The target is a nucleoside phosphorylase domain-containing protein from Bdellovibrio sp.

Target sequence: MASLDVLLVMALKEESQGQFEAAGLNPFYCGMGAAQAAHYLTRWIFEHQPKQIINLGTAGSRLISTGSLVECTSFIQRVPHSFLPLPSTAIEVKPMTKLKAVRCGSADFVEPDVPITKCEIFDMESYAMAFVCQRMNVKFNAVKYISDQSNKNTMQDWKKNLKLSAAELLSCYREII

Starting binder sequence: QVYFNLALLDVLLRVMADIRKRGLNSPEDKRRAFAAYIKRANEAAKKNGAPPFDEDEAWQLFLALLGDGPPDFRRRH

All structures and effects on binding described here are computed predictions, and none has been measured.

## Design 1

The predicted annotation for p.Leu9Ala is affinity-reducing. Leu9, in the binder's first helix, rests against target Phe131, whereas the alanine variant cannot be placed reliably on the target. A methyl group is probably too short to cover this aromatic surface. The parent sequence, meaning the best binder so far, is kept.

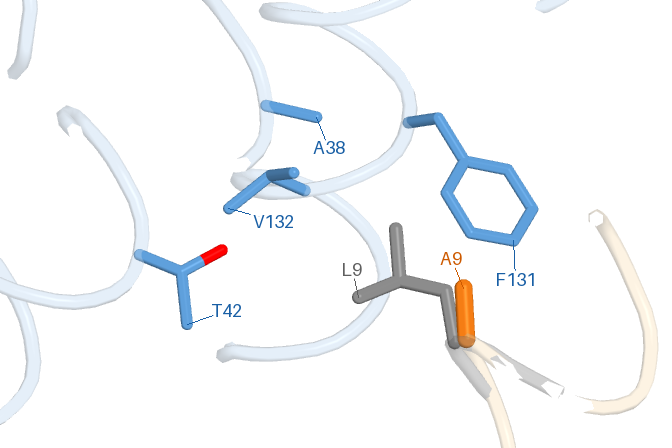
The p.Leu9Ala swap overlaid on the parent pose, with the old side chain gray, the new one orange, and target Ala38, Thr42, Phe131 and Val132 blue. Dashes in these pictures mark polar contacts in a single prediction; the text goes by what most predictions agree on, which may be fewer bonds.

## Design 2

Together, p.Asp10Thr, p.Arg20Glu, p.Leu65Phe and p.Phe73Val are expected to leave the binder attached less tightly. In the parent, Asp10 forms a salt bridge with target Arg135, Arg20 hydrogen-bonds to the backbone of target Phe46, and Leu65 and Phe73 both touch target His39. No dependable pose emerges. Losing the polar links may contribute, but no swap is tested alone. All are discarded.

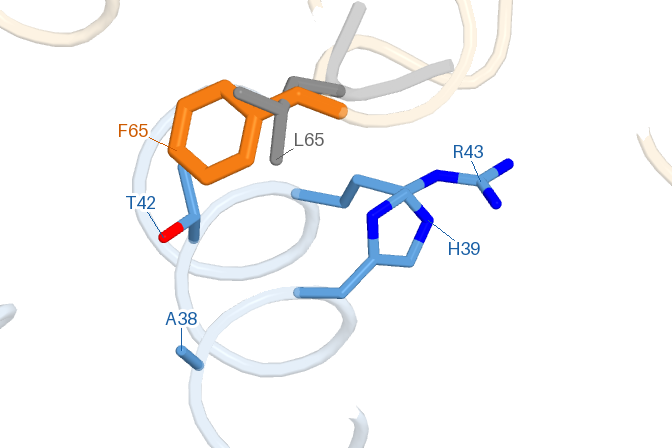
The p.Leu65Phe swap on the parent pose, near target Ala38, His39, Thr42 and Arg43.

## Design 3

With p.Phe4Lys and p.Leu65Phe, the binder's modelled hold on the target loosens. Binder loop residue Phe4 originally covers target Ala34 and Ala38, while Leu65, in the third helix, meets target His39 and Thr42. The variant's placement is uncertain. Lysine may suit the nonpolar alanines poorly, or phenylalanine may fit badly at position 65. The parent sequence stays.

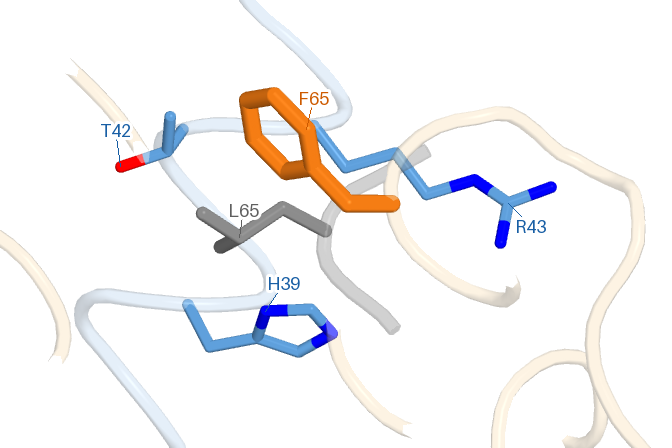
The p.Leu65Phe swap beside target His39, Thr42 and Arg43.

## Design 4

According to the prediction, p.Phe4Val, p.Leu9Phe, p.Arg20Phe and p.Leu66Glu make the binder worse at holding the target. Binder Arg20 and Leu66 both contact target Phe46 in the parent. The swaps remove a hydrogen-bond donor and introduce a charge beside that ring, which may explain why no convincing complex results. None is retained.

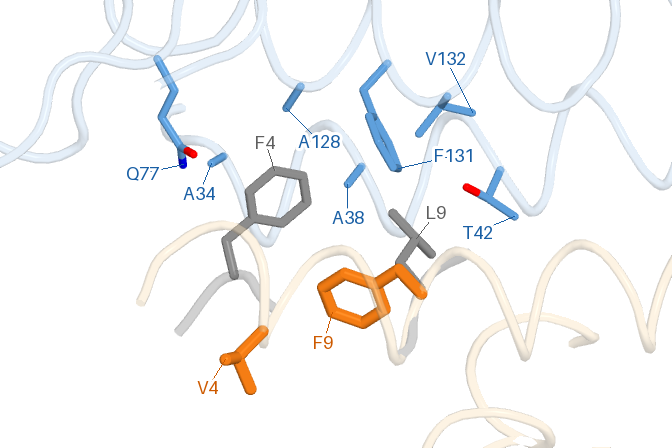
The p.Leu9Phe and p.Phe4Val swaps on the parent pose, near target Ala34, Ala38, Thr42 and Phe131.

## Design 5

The variant with p.Leu6Val and p.Ala64Leu behaves as a compromised binder in the prediction. Parent Leu6 lies against target Tyr127 and Phe131, while Ala64 only grazes target His39 and Arg43. The new contacts are unresolved, although valine's shorter reach and lower helix preference are plausible costs. Both swaps are dropped.

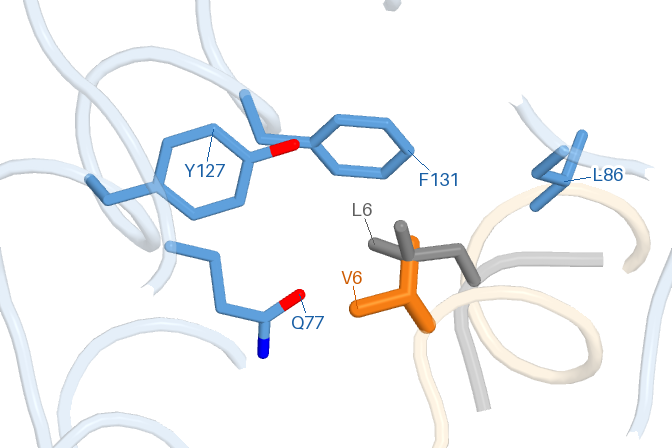
The p.Leu6Val swap among target Gln77, Leu86, Tyr127 and Phe131.

## Design 6

The computed annotation for p.Leu6Trp is affinity-enhancing. This first-helix tryptophan keeps leucine's contacts with target Tyr127 and Phe131 and adds Ala34, Gln77 and Ala128. Its broad indole ring apparently fills space that leucine leaves open. The binder shifts, so Leu13 reaches target Val132, while Phe4 leaves target Ala38 and Phe73 leaves target Tyr40. This design becomes the parent sequence.

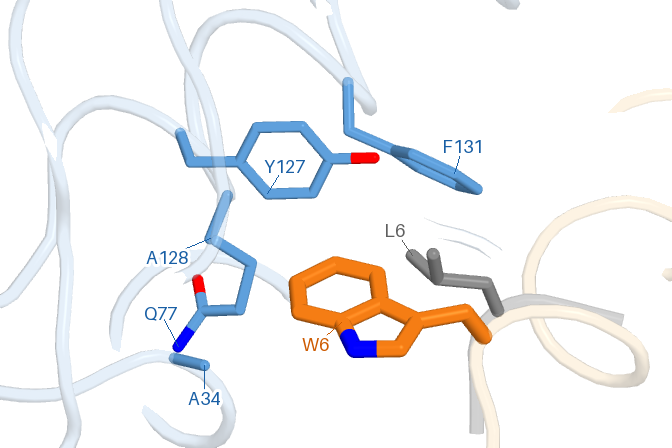
The p.Leu6Trp swap among target Ala34, Gln77, Tyr127, Ala128 and Phe131.

## Design 7

The swaps p.Val2Phe, p.Leu13Val, p.Met16Leu and p.Arg40Glu are predicted to leave the binder attached more tightly. Binder positions 2 and 40 make no lasting contact before or after. Val13 keeps target Arg135 and Met136 but gives up Thr42, Phe131 and Val132, and Leu16 keeps only target Phe46. Elsewhere, binder Leu9 gains packing against target Ala38, and Asp10 against target Arg135. These mixed changes do not clearly explain the result. All four swaps carry forward.

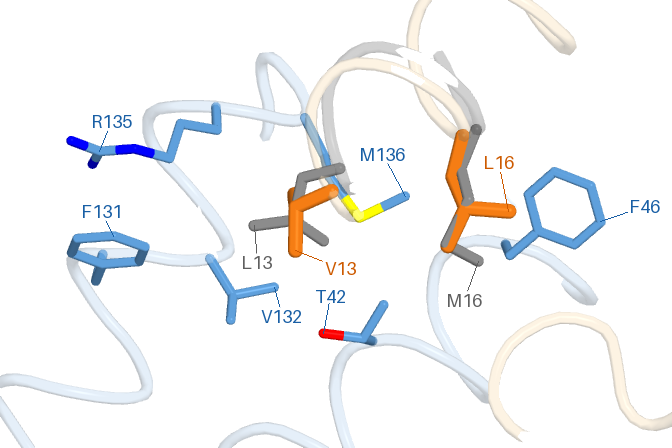
The p.Leu13Val and p.Met16Leu swaps with target Thr42, Phe46, Phe131, Val132, Arg135 and Met136.

## Design 8

With p.Leu9Trp, p.Leu16Asp, p.Ala64Ser and p.Arg74Asp, the predicted hold loosens sharply. Parent Leu9 touches target Ala38 and Phe131, Leu16 covers target Phe46, and positions 64 and 74 make little contact. The variant has no trustworthy pose. Burying aspartate against an aromatic ring could be costly, but the swaps' effects cannot be separated. The parent sequence stands.

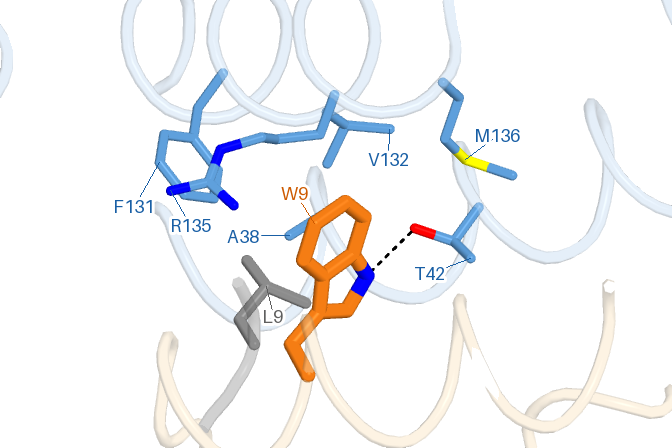
The p.Leu9Trp swap near target Ala38, Thr42, Phe131 and Val132.

## Design 9

According to the prediction, p.Trp6Lys, p.Asp10Thr and p.Ala17Asp make the binder far worse at holding the target. In the parent, Trp6 fills the site around target Tyr127 and Phe131, Asp10 pairs with target Arg135, and Ala17 touches target Met136. Charging two nonpolar contacts while removing a salt bridge probably accounts for the lack of a settled pose. The swaps are rejected.

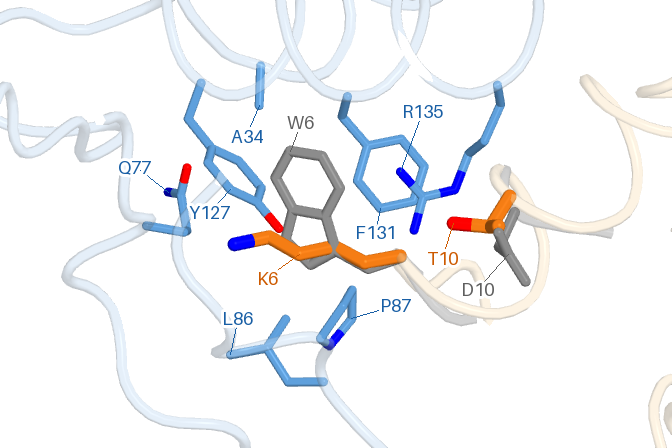
The p.Trp6Lys and p.Asp10Thr swaps on the parent pose, near target Tyr127, Phe131 and Arg135.

## Design 10

The variant with p.Tyr3Leu, p.Asp10Glu, p.Arg14Glu and p.Phe73Trp is modelled as a severely compromised binder. Parent Asp10 and Arg14 both adjoin target Arg135, Phe73 touches target His39, and Tyr3 has no stable partner. Replacing Arg14 should relieve charge repulsion, yet no reliable complex forms, so the contacts leave the loss unexplained. Nothing carries forward.

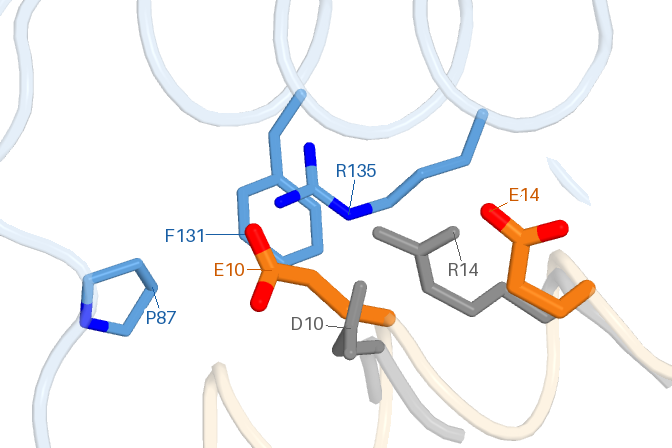
The p.Asp10Glu and p.Arg14Glu swaps on the parent pose, near target Pro87, Phe131 and Arg135.

## Design 11

The predicted annotation for p.Val13Leu, p.Ala17Val, p.Asp29Glu and p.Ala64Asp is affinity-enhancing. Restored Leu13 regains target Thr42, Phe131 and Val132, and Val17 maintains contact with target Met136. Binder Glu29 makes no steady contact, and Asp64 only brushes target His39. Binder Leu9 and Asp10 lose some packing, while Arg14's charge no longer sits close to target Arg135. Fuller burial at position 13 and reduced repulsion may both help. This becomes the parent sequence.

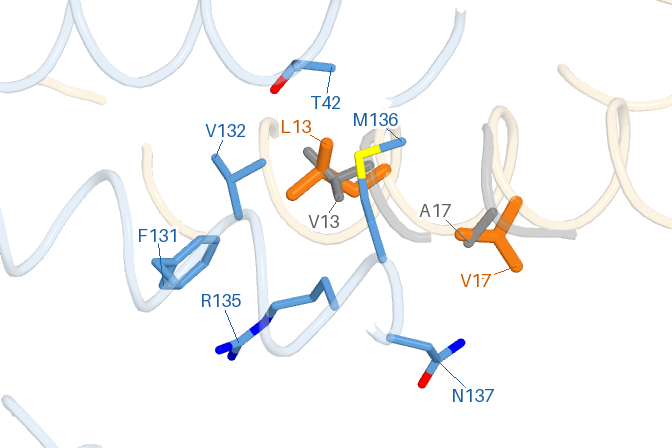
The p.Val13Leu and p.Ala17Val swaps with target Thr42, Phe131, Val132, Arg135 and Met136.

## Design 12

Together, p.Leu9Phe, p.Arg20Lys, p.Leu65Ala and p.Asp68Ile are expected to leave the binder attached much less tightly. Phe9 adds target Ala38 and Val132, and Lys20 preserves arginine's contacts. However, Ala65 loses target Thr42, and binder position 68 loses its backbone hydrogen bond to target Arg43. These losses may outweigh the added packing. The parent sequence is kept.

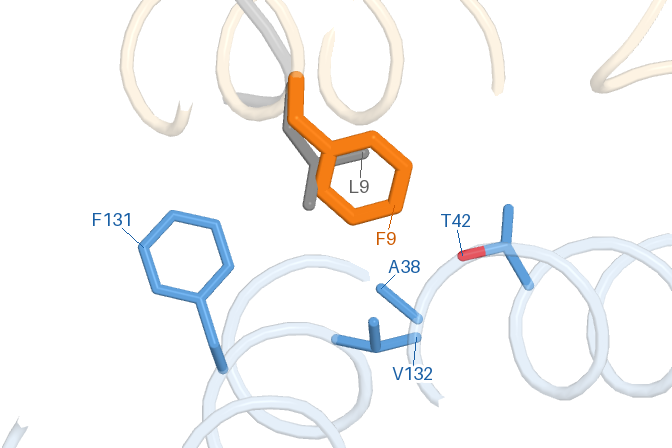
The p.Leu9Phe swap among target Ala38, Thr42, Phe131 and Val132.

## Design 13

With p.Asp10Glu, p.Val17Ile and p.Leu65Met, the computed hold loosens. Glu10 still pairs with target Arg135, Ile17 still meets target Met136, and Met65 still meets target Thr42. The contacts do not explain the decline, although glutamate and methionine are more flexible and may cost more to immobilize. No swap is adopted.

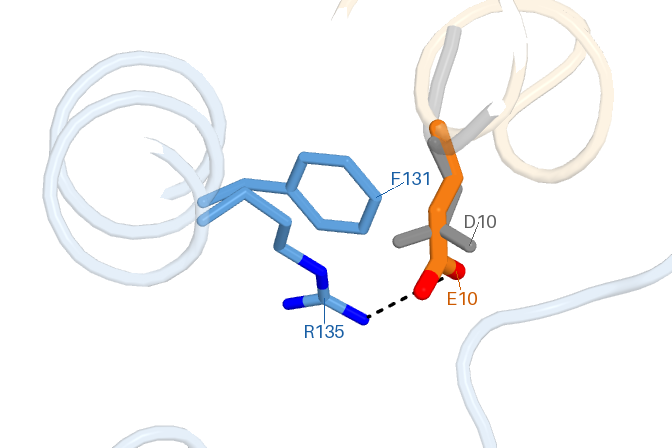
The p.Asp10Glu swap beside target Phe131 and Arg135.

## Design 14

According to the prediction, p.Leu9Trp and p.Arg74Gln make the binder better at holding the target. Trp9 keeps target Phe131, adds Ala38 and His39, and hydrogen-bonds to Thr42, which leucine's side chain cannot do. The pose shifts, shedding contacts that include binder Gly67's backbone bond to target Arg43. Position 74 has no steady partner either way, so Trp9 is the likelier contributor, suggesting that design 8 suffered from its other swaps or its different parent. Both swaps enter the parent sequence.

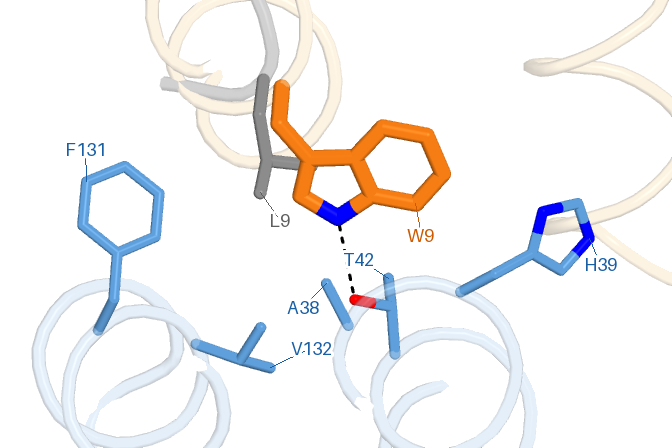
The p.Leu9Trp swap among target Ala38, His39, Thr42, Phe131 and Val132.

## Design 15

The variant with p.Ala44Val, p.Gln60Ala and p.Leu66Ser behaves as an improved binder in the prediction. Binder positions 44 and 60 make no lasting target contact, and Ser66 touches target Phe46 as leucine does. New contacts appear elsewhere, joining binder Tyr3, Ile19 and Asp64 to target Pro80, Phe46 and Arg43, respectively. The benefit may therefore be indirect, through how the helices settle. All three swaps carry forward.

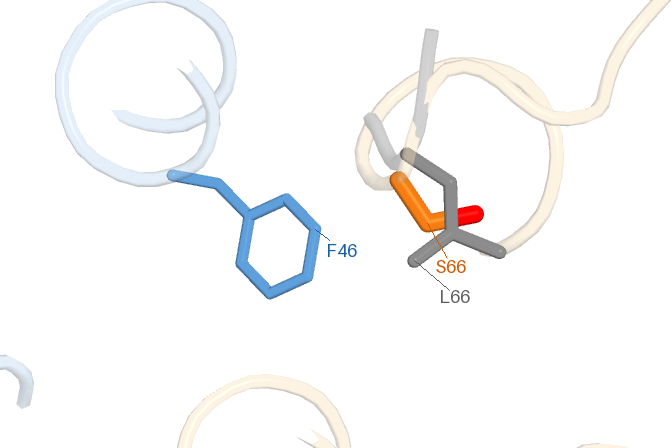
The p.Leu66Ser swap beside target Phe46.

## Design 16

The computed annotation for p.Phe2Met, p.Leu61Phe and p.His77Met is affinity-reducing. Met2 remains unengaged and Phe61 presses more fully against target His39, but Met77 gives up target Tyr40. Binder Trp9 trades its hydrogen bond to target Thr42 for simple packing, and Asp64 and Leu65 lose packing against target Arg43. Added bulk at position 61 possibly disturbs these contacts. The parent sequence stays.

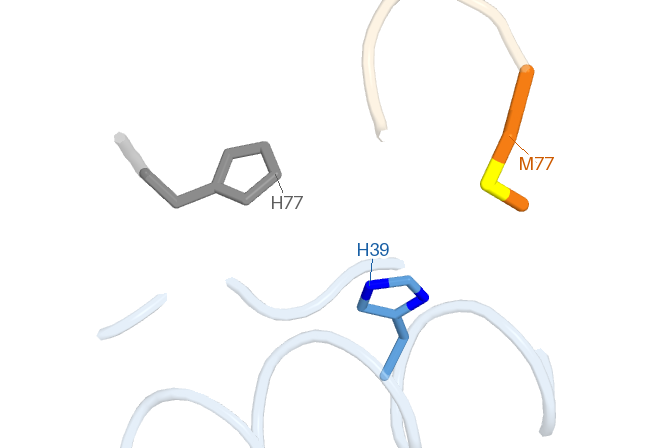
The p.His77Met swap near target His39, with the parent binder overlaid on the new pose.

## Design 17

The swaps p.Asp10Glu, p.Leu65Asn and p.Arg75Tyr are predicted to leave the binder attached far less tightly. Parent Leu65 nestles among target His39, Thr42 and Arg43, Asp10 pairs with target Arg135, and Arg75 has no regular partner. The variant cannot be positioned with confidence. Polar asparagine may replace leucine's packing poorly, and the longer acid may alter the salt bridge. All are discarded.

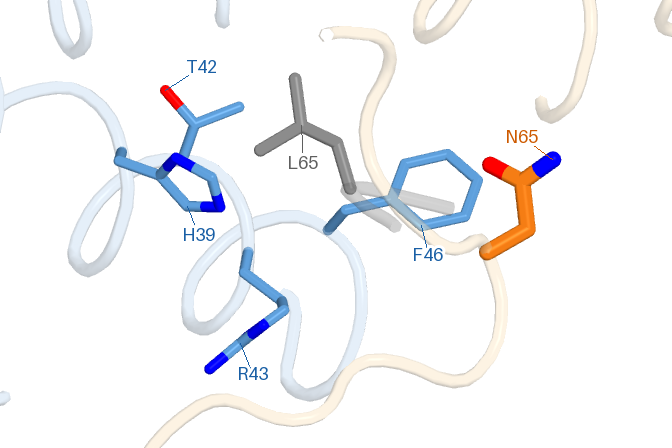
The p.Leu65Asn swap on the parent pose, near target His39, Thr42, Arg43 and Phe46.

## Design 18

With p.Phe4His, p.Arg20Lys, p.Gln74Ile and p.Arg75Thr, the modelled hold loosens greatly. His4 loses phenylalanine's contacts with target Ala34, Ala35 and Ala38. Lys20 keeps arginine's contacts, Ile74 gains target His39, and Thr75 stays unengaged. Binder Tyr3 also leaves target Pro80, Leu65 leaves target Arg43, and Trp9 loses its hydrogen bond. Uncovering the alanine patch is a plausible cause, though not an isolated one. The parent sequence is retained.

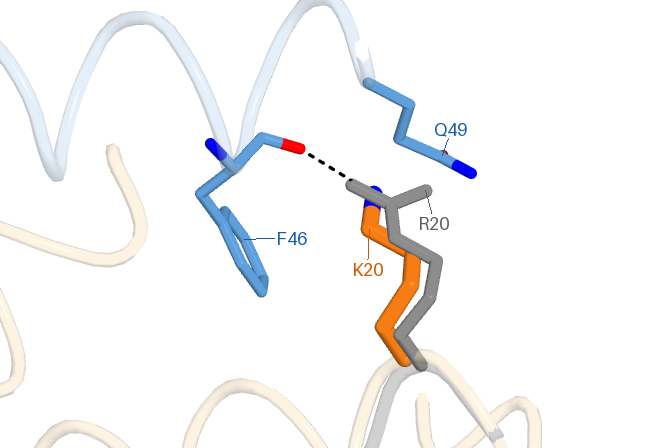
The p.Arg20Lys swap beside target Phe46 and Gln49.

## Final sequence and target preferences

Design 15 is the best overall, and is predicted to bind far better than the starting sequence, with a confidently modelled interface. It carries p.Val2Phe, p.Leu6Trp, p.Leu9Trp, p.Met16Leu, p.Ala17Val, p.Asp29Glu, p.Arg40Glu, p.Ala44Val, p.Gln60Ala, p.Ala64Asp, p.Leu66Ser and p.Arg74Gln.

Final binder sequence: QFYFNWALWDVLLRVLVDIRKRGLNSPEEKRRAFAAYIKEANEVAKKNGAPPFDEDEAWALFLDLSGDGPPDFQRRH

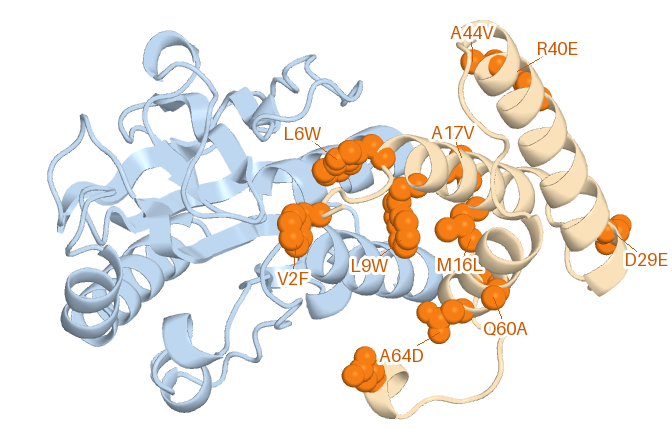
The final complex, with the target pale blue, the binder pale orange, and side chains that differ from the start as orange spheres.

The predictions favor a broad hydrophobic face on the binder's first helix. Tryptophan at position 6, against target Tyr127 and Phe131, has the clearest support because it is tested alone. Tryptophan also appears to suit position 9, where it combines packing with a hydrogen bond to target Thr42. Binder Leu13 and Val17 cover the region around target Met136, while Leu16 and Ile19 meet target Phe46.

Around this face, the favored designs keep Phe4 on the target's alanine patch, Asp10 paired with target Arg135, Arg20 bonded to the backbone of target Phe46, and Leu65 against target His39, Thr42 and Arg43. Every design replacing one of these four fares worse, though always with other swaps present. An acid is accommodated at binder position 64, which ultimately bonds to target His39 and Arg43.

The predictions argue against smaller side chains at binder positions 6, 9 and 65, and against charges at positions 4, 6, 16, 17 and 66. Only the loss with alanine at position 9 is shown in isolation, so the other cautions remain inferences from combined swaps.